# Shaping a nanobody against PagL

The starting design is a 120-residue nanobody that rests its CDR loops on strands and adjoining loops of the lipid A 3-O-deacylase PagL from Rhodobacterales. Every structure and binding outcome here comes from computation, not experiment.

Target sequence: MKKLRTLFALFSLATVSATAGVADPDRAWISLGSAHISDKDFEQINPGLFLTWEGEHLGYTVGAFRNSYGGFSTAATVGAPLIYKDDFELSLFTGLATYPGYADRFRFSQGDIVAIAGASLRYKNVFTQLFPGNGNSVKLTASFGVTFDLGESPKH

Starting design: DVQLVESGGGLVQAGGSLGLSCAASGTDFSAYDMGWYRQAPGKQREMVATSRRSARPRYADSAKGRFTISRDNAKNTVYLQMNSLKPEDTAVYYCNYNFWNLLKPEEDYWGQGTQVTVSS

Modelled complex:
Amino acid sequence: MKKLRTLFALFSLATVSATAGVADPDRAWISLGSAHISDKDFEQINPGLFLTWEGEHLGYTVGAFRNSYGGFSTAATVGAPLIYKDDFELSLFTGLATYPGYADRFRFSQGDIVAIAGASLRYKNVFTQLFPGNGNSVKLTASFGVTFDLGESPKH
Amino acid sequence: DVQLVESGGGLVQAGGSLGLSCAASGTDFSAYDMGWYRQAPGKQREMVATSRRSARPRYADSAKGRFTISRDNAKNTVYLQMNSLKPEDTAVYYCNYNFWNLLKPEEDYWGQGTQVTVSS
């Protein structure tokens, strides 16, 4: 039953993306793991894939990942830059994530949906995201992974 | 003092090619969006191509498949390679450097423009 609900969620996300008629994404992010400042243990291996489309001022990201409870999550966020210099970017983001079966562990949640916010730090092809505590016995979560520019601009 | 210097404009026959460049001086512009715009007589300025710091290039429909934007952050320079030129591409071409973040007012710099004339 969990596998069937997971397949349905993946199908629904893919269907929404296809019907939206969106342009090609600008950046991919592959999450790998996380660390938590907490008295409790959490899943630290968190594979995930996220895609970002850059608008004029804001970036829009959707993705799916293995969450800190070992379950399947999806997320959609909007982000804005704070610092952007050379190969370094610091941004703030906010959005929603699904945590089926675990969302009631969070302060800012309703049903299976959790409100999320944080900071994203990228240097070249590596990134870290910082999430403040959301009432789930965690003071701070740091997630990390690799990222790739999907653009076609050749260098001169 | 920020200065933008466009070069590469001129007269070319239809079907020909032309390369534009725009160099910015002053400080490091690697975090800026760079772009090319054009204005034909009696028309409004329109976007031709943009090269954002971390996104794929964007092109006007009239430029897709014929024009290529690129940038060299080490030289603070943006380029526009224009191929298969048509008389309707005749315009003054302007480079643009733009920066925005949550903390400060938008910075928006424009070049003086370079004339491109495509004869039939």

Numbering is sequential along each chain, with no antibody scheme. The binder's CDR2 presents R52, R53, R56 and R58 to an acidic surface that includes target D26, E89 and E152. In CDR3, binder W100 through L103 cover a hydrophobic patch formed by target A80, P81 and L82, while in CDR1, binder A31 leans on target Y84.

Each design is compared with the template, the best design so far, which is initially the starting one. Swaps always name binder residues.

## CDR2 and the hydrophobic patch

Binder R56 forms a salt bridge with target E152, lies against D24 and G151, and hydrogen-bonds with P25, D26 and L150. What does R56D do?

The swap is predicted to be strongly deleterious, and the binder has no reliable placement. Aspartate probably lacks the reach for those contacts, and it brings negative charge to an acidic surface.

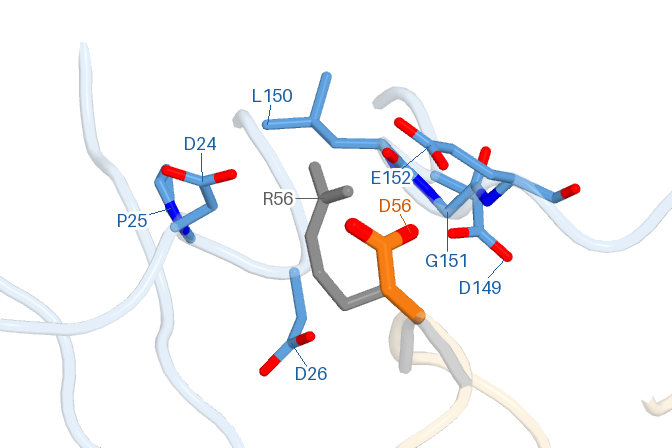
R56D is overlaid on the template's pose near target D24, D26 and E152, with the old side chain gray, the new one orange and target residues blue. Here and below, any dashes link polar atoms that lie close in one sampled model; the text goes by what most predictions agree on, which may be fewer bonds.

Binder R53 touches target Y84 and pairs with E89, while binder W100 covers target H57, A80 and P81. How does R53Y+W100H fare?

This pair is predicted to be strongly deleterious. No dependable pose emerges. The smaller, more polar histidine may cover the patch poorly, but its effect cannot be separated from the tyrosine's.

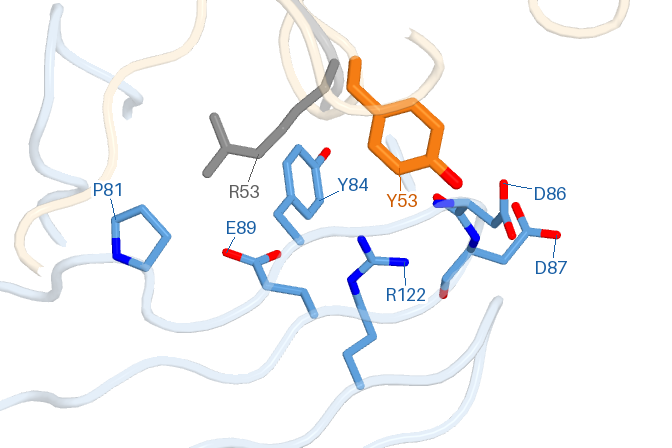
R53Y is overlaid on the template's pose near target P81, Y84 and E89.

Binder R58 makes a salt bridge with target D26 and a hydrogen bond to the backbone of target E54. What follows from R58H?

The change is predicted to be neutral, so the template stays. In a shifted pose, the histidine hydrogen-bonds to target D26 and touches G151, and binder K64 meets target E152. These contacts may offset the lost salt bridge.

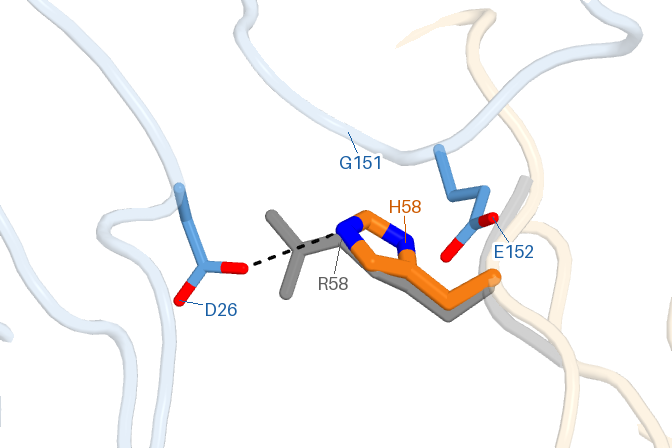
R58H appears near target D26, G151 and E152, with the old binder overlaid on the new pose.

Binder D33 grazes target E56. Binder L102 sits on target A80 and L82 and shares a backbone hydrogen bond with P81. What comes of D33E+L102Q?

Together they are predicted to be strongly deleterious, leaving the binding mode uncertain. Polar glutamine plausibly suits the hydrophobic patch badly, though a longer acid near target E56 could also contribute.

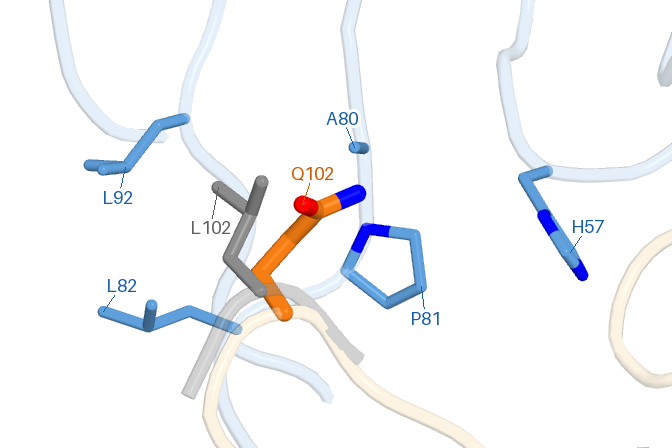
L102Q is shown with target A80, P81, L82 and L92.

Binder R53 and R56 form salt bridges with target E89 and E152, respectively. What is the effect of R53K+R56A?

It is predicted to be strongly deleterious, and no contacts can be trusted. Lysine retains a charge whereas alanine loses both charge and reach, so position 56 is the likelier cause, although neither swap is tested alone.

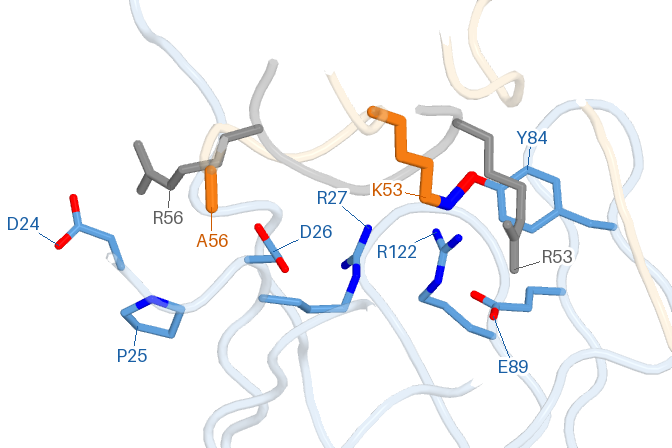
R53K+R56A is shown with target D24, D26, Y84 and E89.

## CDR1 and the flank of CDR3

Binder S30 only brushes target K85. What happens with the larger side chain of S30H?

This swap is predicted to be neutral and is not kept. The histidine rests against target K85, and binder S70 reaches target P154, but these added contacts apparently contribute little.

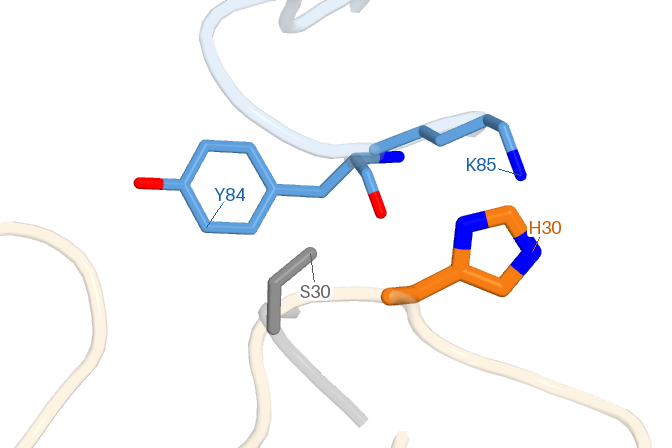
S30H appears beside target Y84 and K85, with the old binder overlaid on the new pose.

Binder E106 lies close to another negative charge, target E56. How does E106Y compare with the template?

It is predicted to be deleterious, with no well-defined pose. Removing a repulsion would ordinarily help, and the contacts do not explain this result.

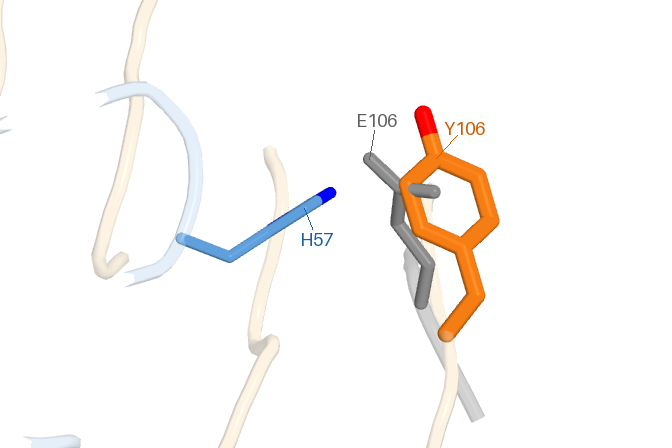
E106Y is shown with target H57.

Binder D28 is near the like-charged target D86, and binder R52 hydrogen-bonds to the backbone of target G55 and E56. Where does D28G+R52T lead?

The pair is predicted to be neutral, and the template stands. The glycine skims target K85, while the threonine finds no lasting partner. As the pose moves, binder S30 replaces A31 against target Y84 and binder A55 meets target S153, but binder R58 loses its salt bridge. Gains and losses seem to cancel.

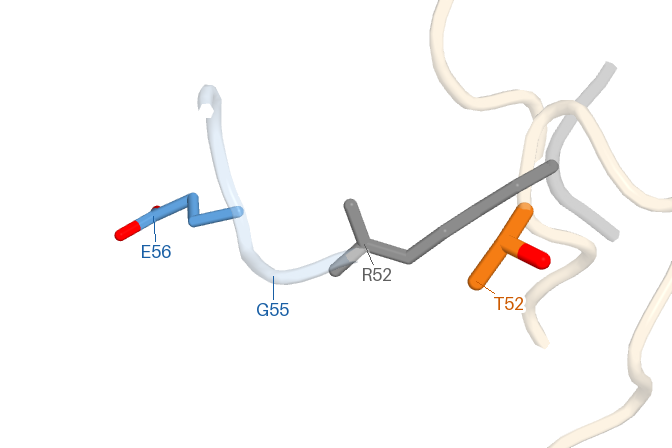
R52T is shown with target G55 and E56.

## CDR3 and the acidic surface

Binder W100 spans target H57, A80 and P81, and binder E106 neighbors target E56. What does W100L+E106P bring?

The combination is predicted to be deleterious, and its placement is unresolved. Leucine offers less surface than tryptophan, and proline restricts the loop's backbone, so either could be responsible.

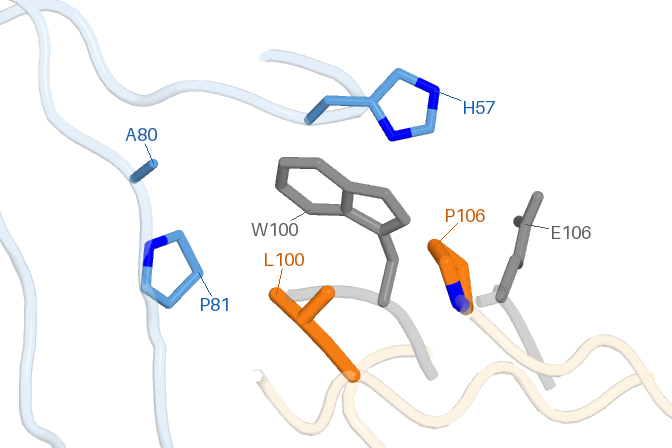
W100L+E106P is shown with target H57, A80 and P81.

Binder A55 nestles against target D26 and E54, and binder L102 against target A80 and L82. How does the interface respond to A55Y+L102Y?

The two tyrosines are predicted to be deleterious. No convincing complex results. A bulky ring may crowd either site, but this design cannot show which.

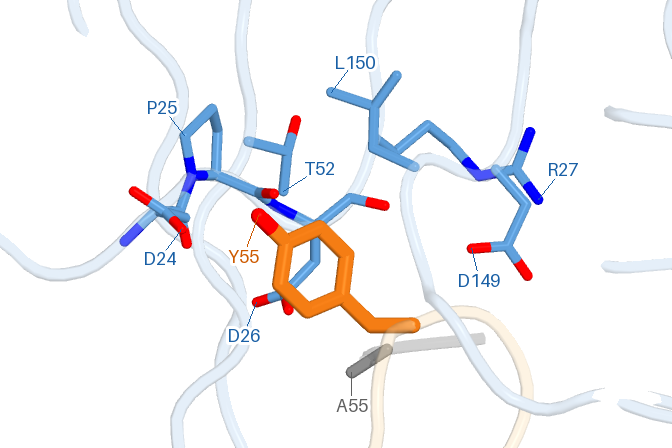
A55Y is overlaid on the template's pose near target D26, R27 and D149.

Binder R58 pairs with target D26, binder F99 just reaches target Y84, and binder L103 lies on target L82. What about R58Y+F99L+L103K?

This trio is predicted to be strongly deleterious and gives no trustworthy pose. R58H suggests that the arginine is dispensable. Tyrosine's bulk, altered loop support at position 99 or a charge beside target L82 might matter instead.

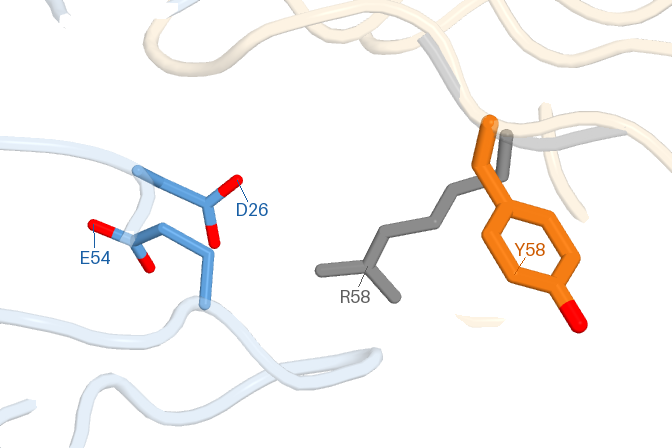
R58Y is overlaid on the template's pose near target D26 and E54.

Binder R56 reaches target E152 and several backbone groups, while binder L103 contacts target L82. What results from R56E+L103E?

These swaps are predicted to be strongly deleterious, so the starting design remains the template. The pose is indeterminate. Repulsion at position 56 would agree with R56D, and an acid on the hydrophobic patch may add to the cost.

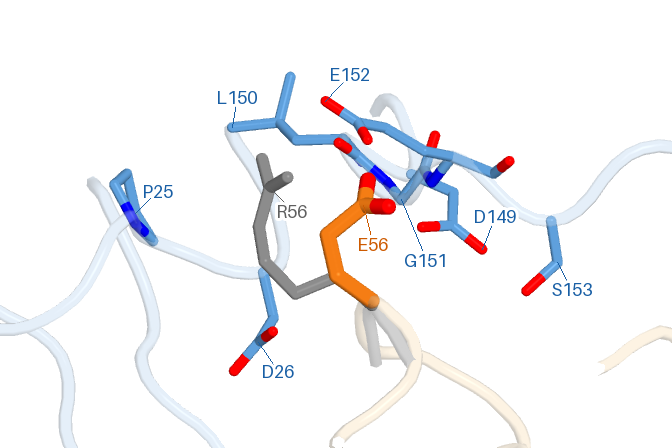
R56E is overlaid on the template's pose near target D26, D149 and E152.

## Around target P81 and Y84

Binder S30 and D33 lightly touch target K85 and E56, respectively, and binder R53 engages target Y84 and E89. How does S30N+D33R+R53M turn out?

The set is predicted to be beneficial and becomes the template. Binder N30 lies against target Y84 and K85 and hydrogen-bonds to the D86 backbone. Binder M53 trades the salt bridge for packing against target P81, Y84 and E89, while binder R33 only grazes target E56.

Binder D28 and Y32 also gain contacts, although binder A31 leaves target Y84. A closer fit around that tyrosine is a reasonable explanation, but no single swap can take the credit.

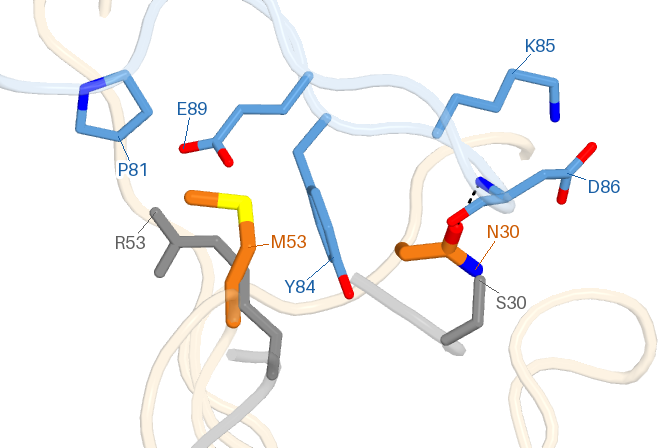
S30N+R53M is shown with target P81, Y84, K85, D86 and E89.

Binder Y32 now touches target H57 and P81 and hydrogen-bonds to the E56 backbone. Binder A55 still meets target D26 and E54. What does Y32P+A55G do?

It is predicted to be beneficial, and both swaps carry forward. The proline scarcely contacts target Y84, but the glycine's backbone hydrogen-bonds to target D149. Binder R33 gains a salt bridge with target E56, and binder R52 moves its salt bridge from target E54 to D26. The smaller residues may let the loops settle with their charges better paired.

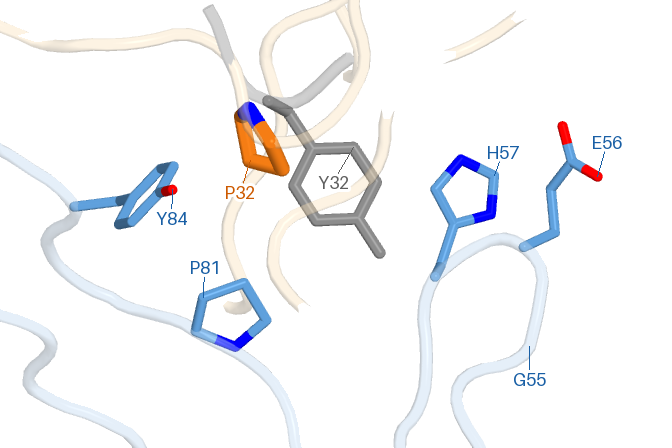
Y32P is shown with target E56, H57, P81 and Y84.

Binder N101 touches target L82 and hydrogen-bonds to its backbone. What is the consequence of N101F?

This swap is predicted to be beneficial and joins the template. The phenylalanine spreads over target P81, L82, I83 and Y84. Binder S54 and L102 gain packing on target R27 and L82, respectively, while binder L103 and E106 each lose a contact. Burying more nonpolar surface probably outweighs the loss of asparagine's hydrogen bond.

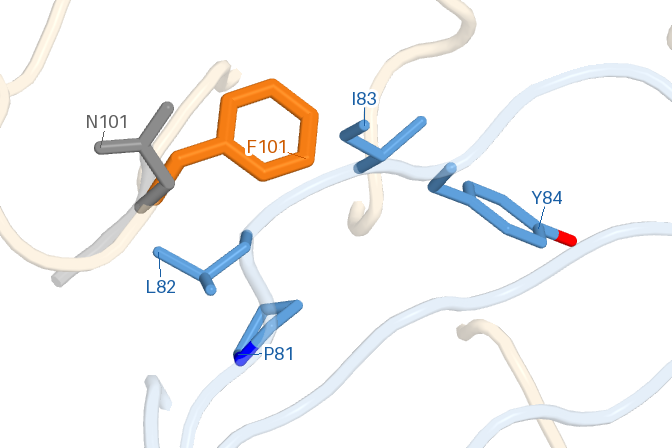
N101F is shown with target P81, L82, I83 and Y84.

Binder P32 makes only glancing contact with target P81 and Y84. How does P32G fare?

It is predicted to be strongly deleterious and is not adopted. Glycine holds no stable contact, and the pose shifts. Binder R56 regains contacts with target D24 through D26, but binder D28, F29 and N30 lose contacts along target I83 through K85. Glycine, more flexible than proline or the earlier tyrosine, probably loosens CDR1.

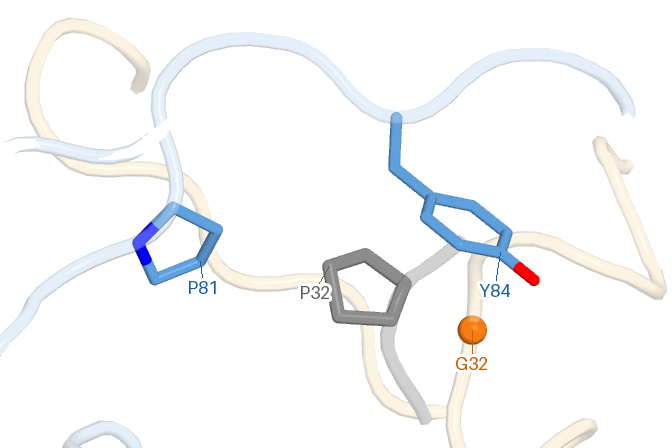
P32G is shown with target P81 and Y84.

## The whole interface

The best design carries S30N+Y32P+D33R+R53M+A55G+N101F. It is predicted to be a large improvement on the start, and its interface is modelled with confidence.

Final design: DVQLVESGGGLVQAGGSLGLSCAASGTDFNAPRMGWYRQAPGKQREMVATSRMSGRPRYADSAKGRFTISRDNAKNTVYLQMNSLKPEDTAVYYCNYNFWFLLKPEEDYWGQGTQVTVSS

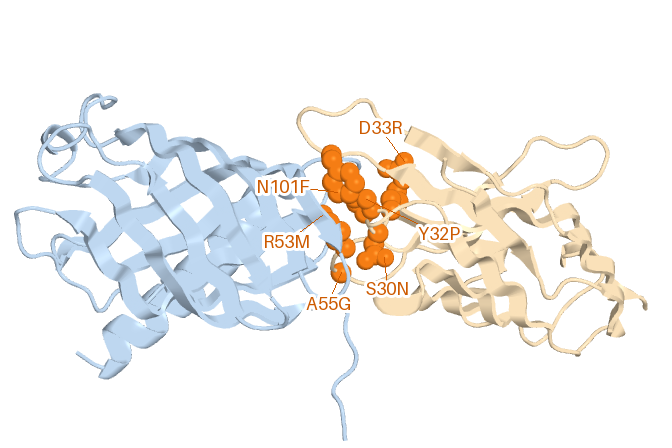
The final complex shows the target in pale blue, the binder in pale orange and side chains that differ from the start as orange spheres.

The predictions favor broad nonpolar coverage of target A80 through Y84, supplied by aromatic residues at binder positions 100 and 101, leucine at 102 and methionine at 53. Of these, F101 has the clearest support because it was introduced alone. In CDR1, they favor binder N30 hydrogen-bonding to the target backbone at Y84 and D86, with binder P32 probably holding the loop in shape.

Toward the acidic surface, the predictions favor positive charge. Binder R33 pairs with target E56 and binder R52 with target D26, while the small binder G55 offers its backbone to target D26 and D149. Binder R52 and R58 each appear replaceable in the starting design. Every design that replaces binder R56 fares far worse, although in the final complex that arginine rests only on target G151.

The predictions disfavor an acid at binder position 56, glycine at 32 and tyrosine at 106. With less certainty, because those swaps come in combinations, they also disfavor bulk at 55, smaller residues at 100, and polar or charged side chains at 102 and 103.